# Side-chain replacements in a minibinder for a TRAM domain

The target is the TRAM domain of tRNA-2-methylthio-N(6)-dimethylallyladenosine synthase from Rhodopseudomonas palustris.

Target sequence: KAAIGQTVDVLFERAGRKPGQIVGRTAYLQPAHVFPGPMFLGPGMAPDSLVGQILPVRVDSLERYSLLGELAA

Starting binder: SAREREHLELRRNLILEAKARGFSAEDVGGALYDVLAEAGLNDYDPASEAEERRVQARLVELLRNDPAGFERAYREGDRKDRAWRARD

The predicted pose of the binder on its target:
């Protein structure tokens, strides 16, 4: 079980429901929801440009059904 | 971990194979959701390593041997995922 503040690798699968959100799953298929922000997306790039990439995500909170996090540098 | 990275890379390789066959990475995500449900697994808790391997093998089988079945899984998975997310 991931702890808040830990970094886990996530394979991104699709754009999320909210604007600017992307979602993926950990190695054990646990959903992860991320807003990458402009540091990780170039100008004019949509969040779905990260789909298919494995990127480290720092866990900000743990929900019953998913982790919420941000891309780690 | 290196073991976790291997599992992710195998799933990423499946996405590459799917793209070569005319599907998108998002199609694989939808199909994954449906295959989890088909296997009786929820997508709330982390799967065991054995469960993850079984899901991966099922996706590969569909993609390679039953692409119409893969498309049905992707479409059904997208429908289920949208319904689930609407509750948030």
């Amino acid at each position: 079980k991931a702890a808040i503040g830990q970094t886990v690798d996530v394979l991104f699968e699709r754009a999320g429901r909210k604007p600017g959100q992307i979602v993926g799953r950990t190695a054990y298929l646990q959903p992860a929801h991320v807003f990458p922000g402009p540091m990780f997306l170039g100008p004019g790039m949509a969040p779905d440009s990260l789909v298919g990439q494995i990127l480290p995500v720092r866990v900000d909170s743990l929900e019953r059904y998913s982790l919420l996090g941000e891309l780690a540098a | 971990s290196a073991r976790e990275r291997e599992h992710l890379e195998l799933r990423r390789n499946l996405i590459l194979e799917a793209k070569a066959r005319g599907f998108s990475a998002e199609d694989v995500g939808g199909a994954l959701y449906d295959v989890l449900a088909e296997a009786g697994l929820n997508d709330y808790d982390p799967a065991s390593e054995a469960e993850e391997r079984r899901v991966q093998a099922r996706l590969v089988e569909l993609l390679r041997n039953d692409p119409a079945g893969f498309e049905r899984a992707y479409r059904e998975g997208d429908r289920k995922d949208r319904a689930w997310r609407a509750r948030d």

Every structure and outcome here is a computed prediction, with no laboratory measurement behind it.

## Step 1: R11K and D78E

Problem: In helix 1, binder R11 touches target L11 and L29 and hydrogen-bonds to the target backbone at R25 and T26. In helix 4, D78 forms a salt bridge with target R14. If the starting design acquires R11K and D78E, which way would binding move?

Solution: Downward, the prediction says, so the start remains the current lead. The variant cannot be placed reliably on the target. Both charges are preserved, suggesting that side-chain shape matters at one or both positions.

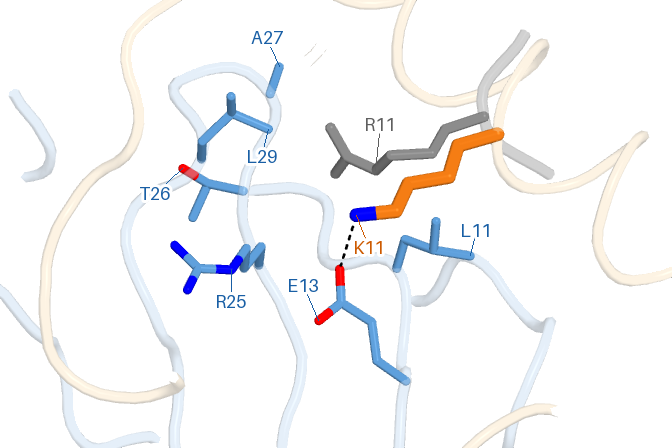
R11K with target L11, E13, R25, T26, A27 and L29, showing the old side chain in gray, the new in orange and target residues in blue. Here and below, any dashes link polar atoms that lie close in one sampled model; the description keeps to bonds found in a majority of the models.

## Step 2: D43P and A86G

Problem: Binder loop residue D43 pairs with target R25, while A86 in helix 4 has no lasting contact. Would D43P and A86G compromise the binder's hold?

Solution: Unlikely; the predicted hold stays about the same, and neither is kept. P43 only grazes the target and the binder shifts. New hydrogen bonds from helix 1 may offset the lost salt bridge.

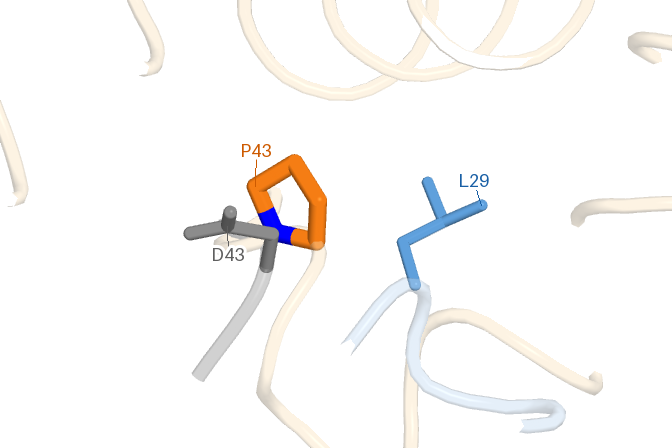
D43P near target L29, with the old binder laid onto the new pose.

## Step 3: L36M and A47V

Problem: Binder L36 in helix 2 brushes target R25 and L29. Loop residue A47 touches target L29 and shares a backbone hydrogen bond with target Y28. Is binding impaired by L36M and A47V?

Solution: Not at all; predicted binding is enhanced, and this becomes the current lead. M36 rests against target L29, while V47 keeps alanine's contacts and also nestles against target Y28. Fuller coverage of this hydrophobic patch probably helps.

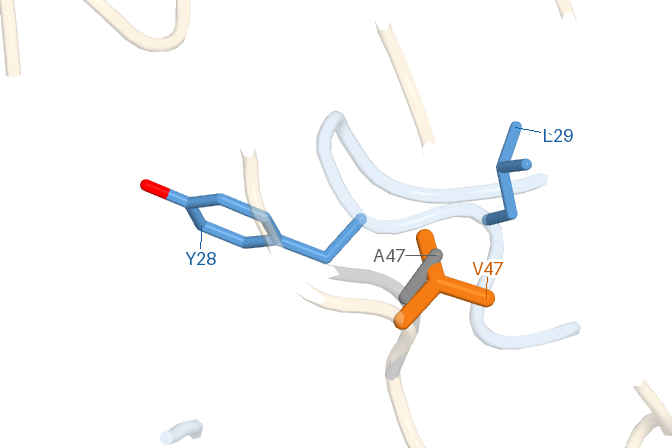
A47V with target Y28 and L29.

## Step 4: E52Y and D88Q

Problem: Binder E52 in helix 3 lies against target L29, and terminal D88 forms a salt bridge with target R17. Do E52Y and D88Q weaken binding?

Solution: No, they are predicted to strengthen it, and both carry forward. Q88 loses the bridge, Y52 stays on target L29, and binder H7 now engages target A27 and Y28. An aromatic ring plausibly suits leucine better than a carboxylate does.

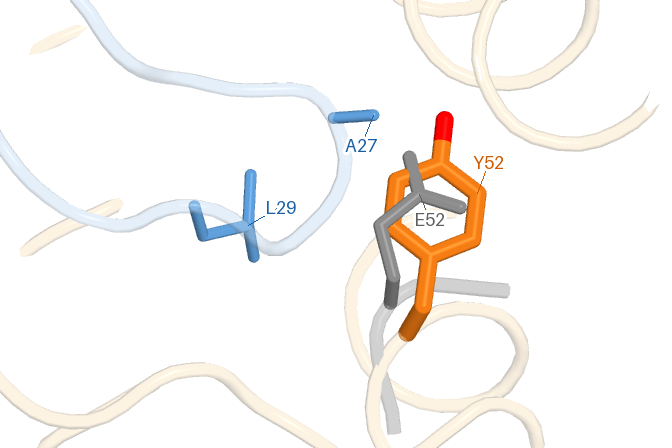
E52Y with target A27 and L29.

## Step 5: R11L and V47S

Problem: Binder R11 now pairs with target E13 and hydrogen-bonds to the backbone of target T26. V47 covers target Y28 and L29. Would the R11L and V47S variant bind less well than the current lead?

Solution: Yes, less well by prediction, so it is dropped. The new leucine keeps arginine's packing but neither polar bond, and S47 loses steady contact. Either loss could explain the decline.

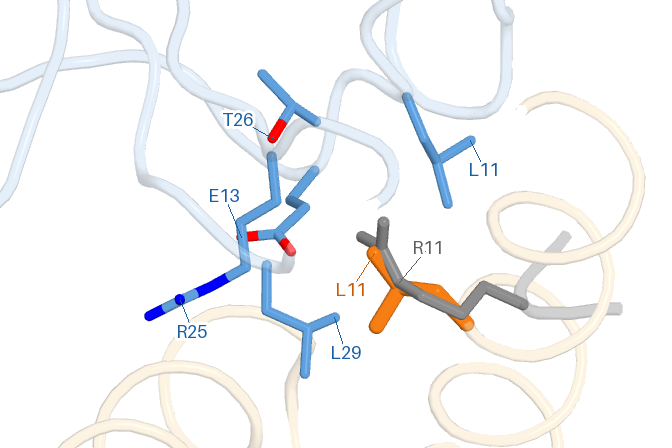
R11L with target L11, E13, R25, T26 and L29.

## Step 6: E4D and D43P

Problem: Binder E4 in helix 1 touches target A27 and Y28, and D43 still pairs with target R25. If the current lead acquires E4D and D43P, which way would binding move?

Solution: Upward, according to the prediction, and both are kept. D4 touches target A27, P43 gives up the salt bridge, and binder R12 gains a hydrogen bond to the backbone of target G52. D43P brought no gain alongside A86G, so the benefit may depend on E4D or the intervening replacements.

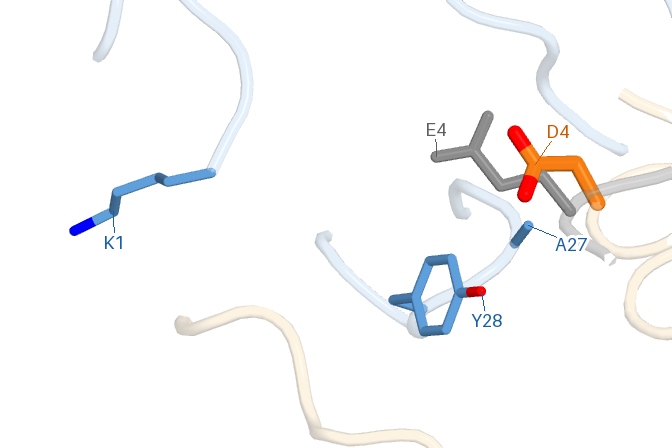
E4D with target K1, A27 and Y28.

## Step 7: R5F and P43D

Problem: Binder R5 in helix 1 leans on target I54, while P43 skims target R25 and P31. Would R5F and P43D compromise the hold?

Solution: Yes, the modelled hold loosens, and the current lead stands. D43 restores the bridge to target R25, but F5 leaves target I54 and scarcely reaches target D9. The bridge apparently cannot make up for the other changes.

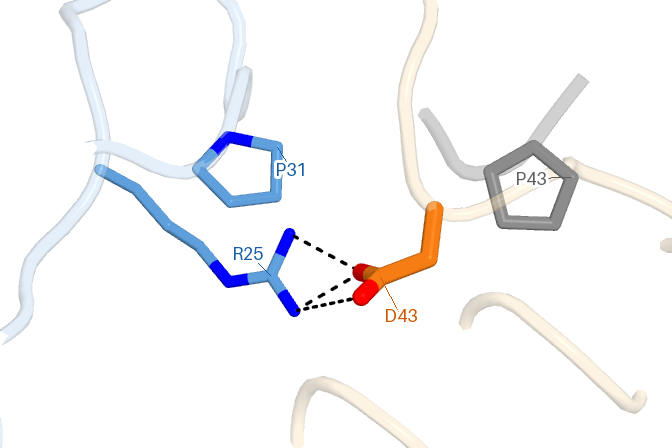
P43D with target R25 and P31.

## Step 8: D45A and E49N

Problem: Binder D45 in the loop and E49 in helix 3 both graze target Y28. Is binding impaired by D45A and E49N?

Solution: Yes, predicted binding is impaired, and neither is kept. A45 makes only glancing contacts, and N49 makes no steady one. These small local changes do not explain the result.

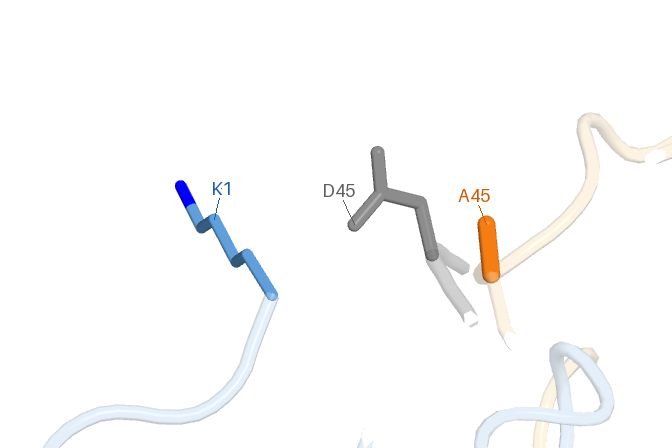
D45A with target K1.

## Step 9: E26Y and W84Q

Problem: Binder E26 in helix 2 touches target R14, and W84 in helix 4 lies against target R64 and Y65. Do E26Y and W84Q weaken binding?

Solution: No, predicted binding looks unaffected, and the current lead stays. Y26 still meets target R14, while Q84 touches target Y65 and adds a backbone hydrogen bond. Neither original side chain appears essential.

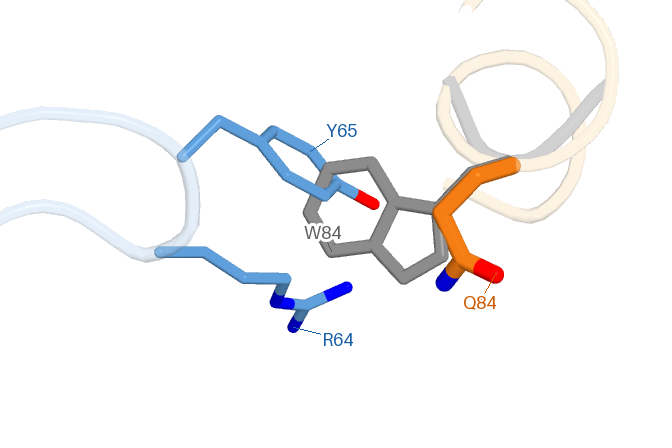
W84Q with target R64 and Y65.

## Step 10: R12V and L32M

Problem: Binder R12 in helix 1 contacts target L11 and I54 and bonds to the backbone of target G52. L32 in helix 2 touches target R25 and L29. Would the R12V and L32M variant bind less well?

Solution: Yes, it is expected to, and it is set aside. V12 loses target G52, and M32 keeps only target L29. Valine's short, nonpolar side chain or methionine's extra length may be responsible.

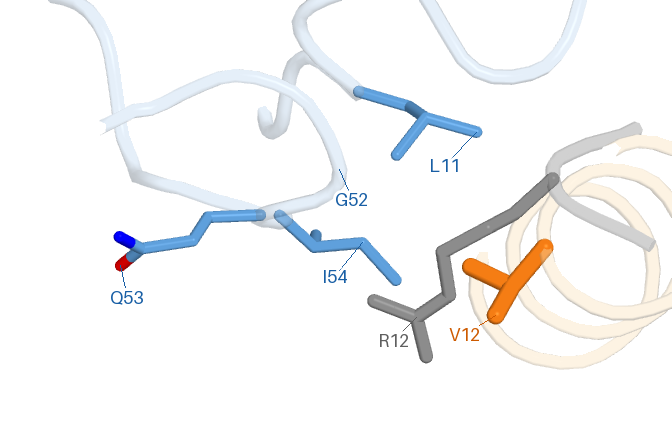
R12V with target L11, G52, Q53 and I54.

## Step 11: R5I and L32W

Problem: Binder R5 rests on target I54, and L32 on target R25 and L29. If the current lead acquires R5I and L32W, which way would binding move?

Solution: Sharply downward in the prediction, so neither carries forward. I5 meets target D9, W32 touches only target L29, and binder H7 loses its grip on target A27 and Y28. The bulky tryptophan may disturb how the helices sit.

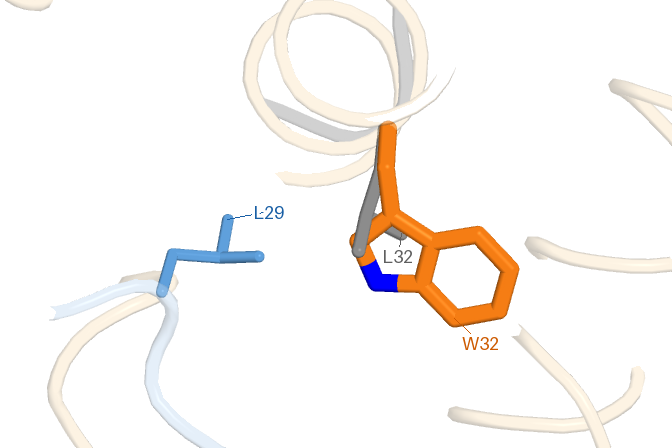
L32W near target L29, with the old binder laid onto the new pose.

## Step 12: H7I and Y44D

Problem: Binder H7 in helix 1 touches target A27 and Y28, hydrogen-bonding to the former's backbone. Loop residue Y44 lies against target Y65. Would H7I and Y44D compromise the hold?

Solution: Yes, the predicted hold is far weaker, and both are dropped. I7 keeps the packing but cannot make the hydrogen bond, and D44 hardly reaches target Y65. Both losses may contribute.

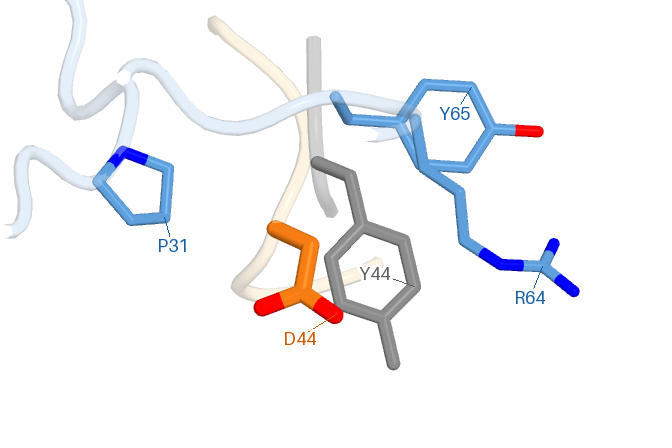
Y44D with target P31, R64 and Y65.

## Step 13: L32T and Y52F

Problem: Binder L32 contacts target R25 and L29, and Y52 also touches target L29. Is binding impaired by L32T and Y52F?

Solution: Not at all; computed binding is enhanced, making this the current lead. T32 keeps target R25, F52 keeps target L29, and binder E26 gains a backbone-to-backbone hydrogen bond with target E13. The smaller threonine may let helix 2 settle, and the tyrosine hydroxyl seems dispensable, though neither replacement is tested alone.

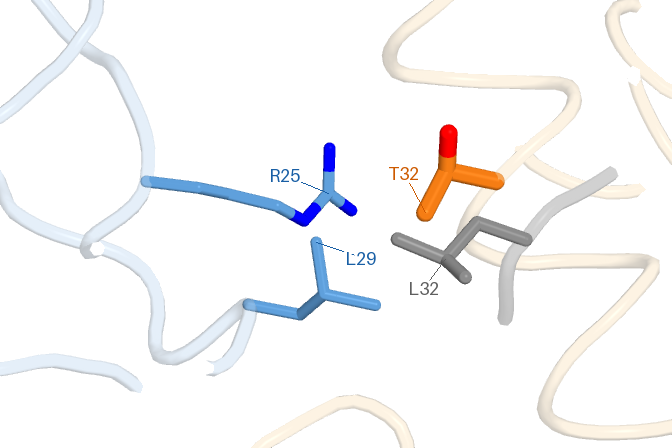
L32T with target R25 and L29.

## Step 14: A25V and Y44S

Problem: Binder A25 in helix 2 sits against target E13, and Y44 against target Y65. Do A25V and Y44S weaken binding?

Solution: Yes, they are predicted to, and the current lead stands. Both contacts survive and V25 also reaches target V51, but binder E26 loses its backbone bond. Valine may crowd that spot, or serine may offer too little surface.

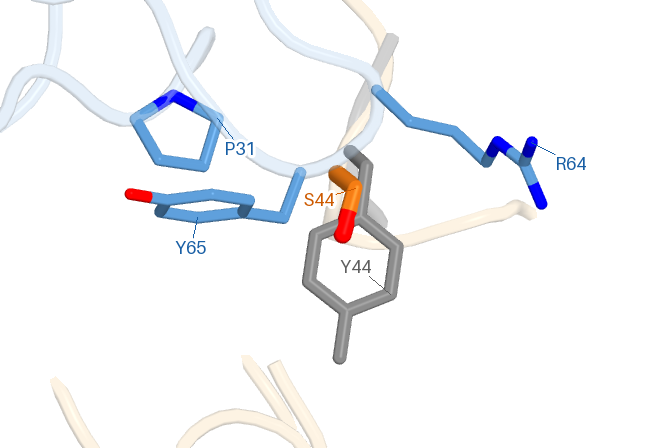
Y44S with target P31, R64 and Y65.

## Step 15: H7L and W84R

Problem: Binder H7 bonds to target A27 and touches target Y28, while W84 rests on target R64. Would the H7L and W84R variant bind less well?

Solution: Yes, less well as modelled, so it is not kept. L7 retains only packing against target A27, and R84 merely brushes target Y65. Losing histidine's hydrogen bond may hurt, as may adding positive charge near target R64.

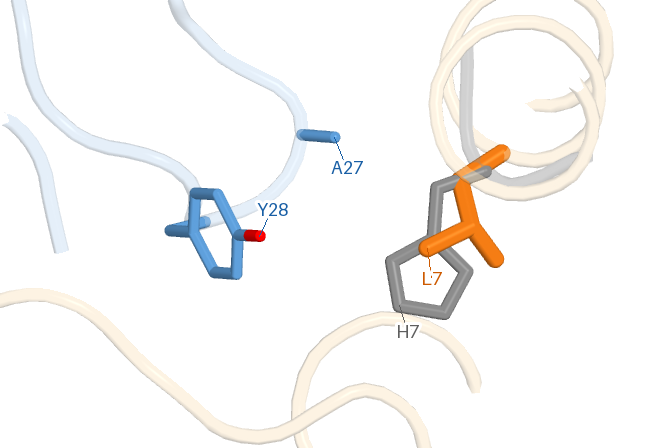
H7L with target A27 and Y28.

## Step 16: R5M and R85T

Problem: Binder R5 now pairs with target D9. R85 in helix 4 touches target Y65, close to the like charges of target R14 and R17. If the current lead acquires R5M and R85T, which way would binding move?

Solution: Probably nowhere; predicted binding stays flat, and neither is kept. M5 lies against target I54, and T85 has no lasting contact. Reduced repulsion and a new bridge from binder D81 to target R17 may balance the lost contacts.

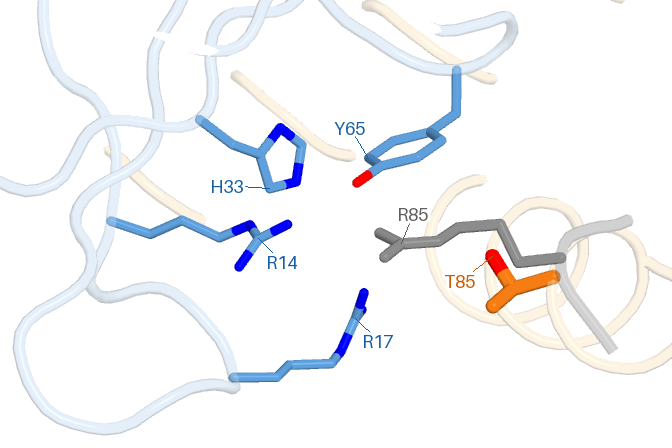
R85T with target R14, R17, H33 and Y65.

## Step 17: H7I and T32K

Problem: Binder H7 engages target A27 and Y28, and T32 touches target R25. Would H7I and T32K compromise the hold?

Solution: Yes, severely by prediction, and the current lead stays. No reliable arrangement emerges, so contacts cannot explain the result. Plausibly, isoleucine forfeits the hydrogen bond while lysine puts a long, positive side chain beside target R25.

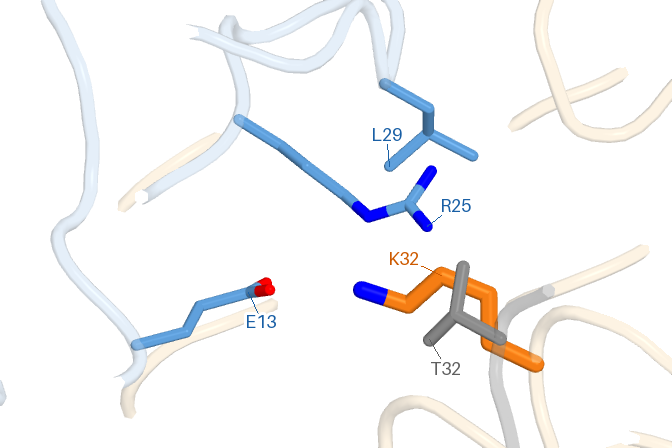
T32K with target E13, R25 and L29.

## Step 18: E26V and V55F

Problem: Binder E26 touches target R14 and shares a backbone bond with target E13. V55 in helix 3 meets target L29. Is binding impaired by E26V and V55F?

Solution: Yes, predicted binding is greatly impaired, and both are dropped. V26 keeps target R14 but loses the backbone bond, F55 leaves target L29, and binder G29 and T32 release target R25. Branched valine may distort helix 2, or phenylalanine may be too large.

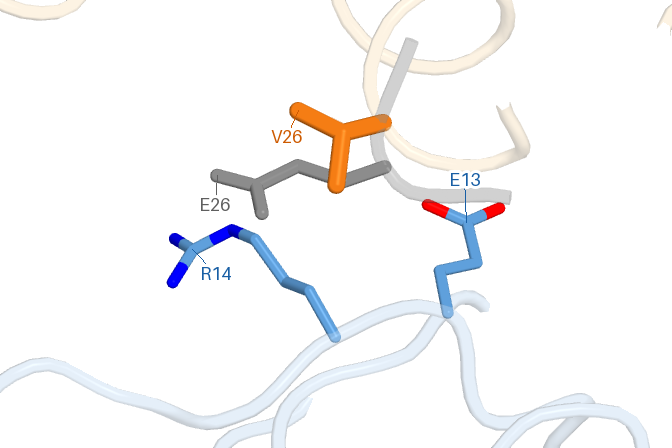
E26V with target E13 and R14.

## What this target wants from a binder

The best design comes from step 13 and carries E4D, L32T, L36M, D43P, A47V, E52F and D88Q. It is predicted to bind far better than the start, with a confidently modelled interface.

Final binder: SARDREHLELRRNLILEAKARGFSAEDVGGATYDVMAEAGLNPYDPVSEAEFRRVQARLVELLRNDPAGFERAYREGDRKDRAWRARQ

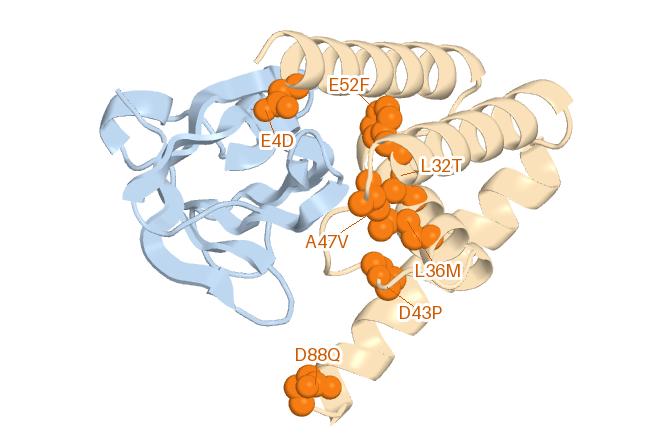
The final complex, with the target in pale blue, the binder in pale orange and side chains that differ from the start as orange spheres.

Because replacements come in pairs, preferences at single positions are inferences. The predictions favor a hydrophobic cluster around target L29, formed by binder M36, V47, an aromatic residue at 52 and a compact V55. On helix 1, they favor side chains that combine packing with polar bonding: H7 at target A27, R11 at target E13, and R12 near target L11, G52 and I54. They also favor small residues at binder positions 25 and 32, and Y44 against target Y65.

Binder positions 5, 26, 84 and 85 tolerate some replacements, and the salt bridges from 43 and 88 appear dispensable. The predictions disfavor aliphatic replacements at binder positions 7, 11 and 12, long or bulky side chains at 32, small polar ones at 44 and 47, and changes that break the backbone bond between binder E26 and target E13.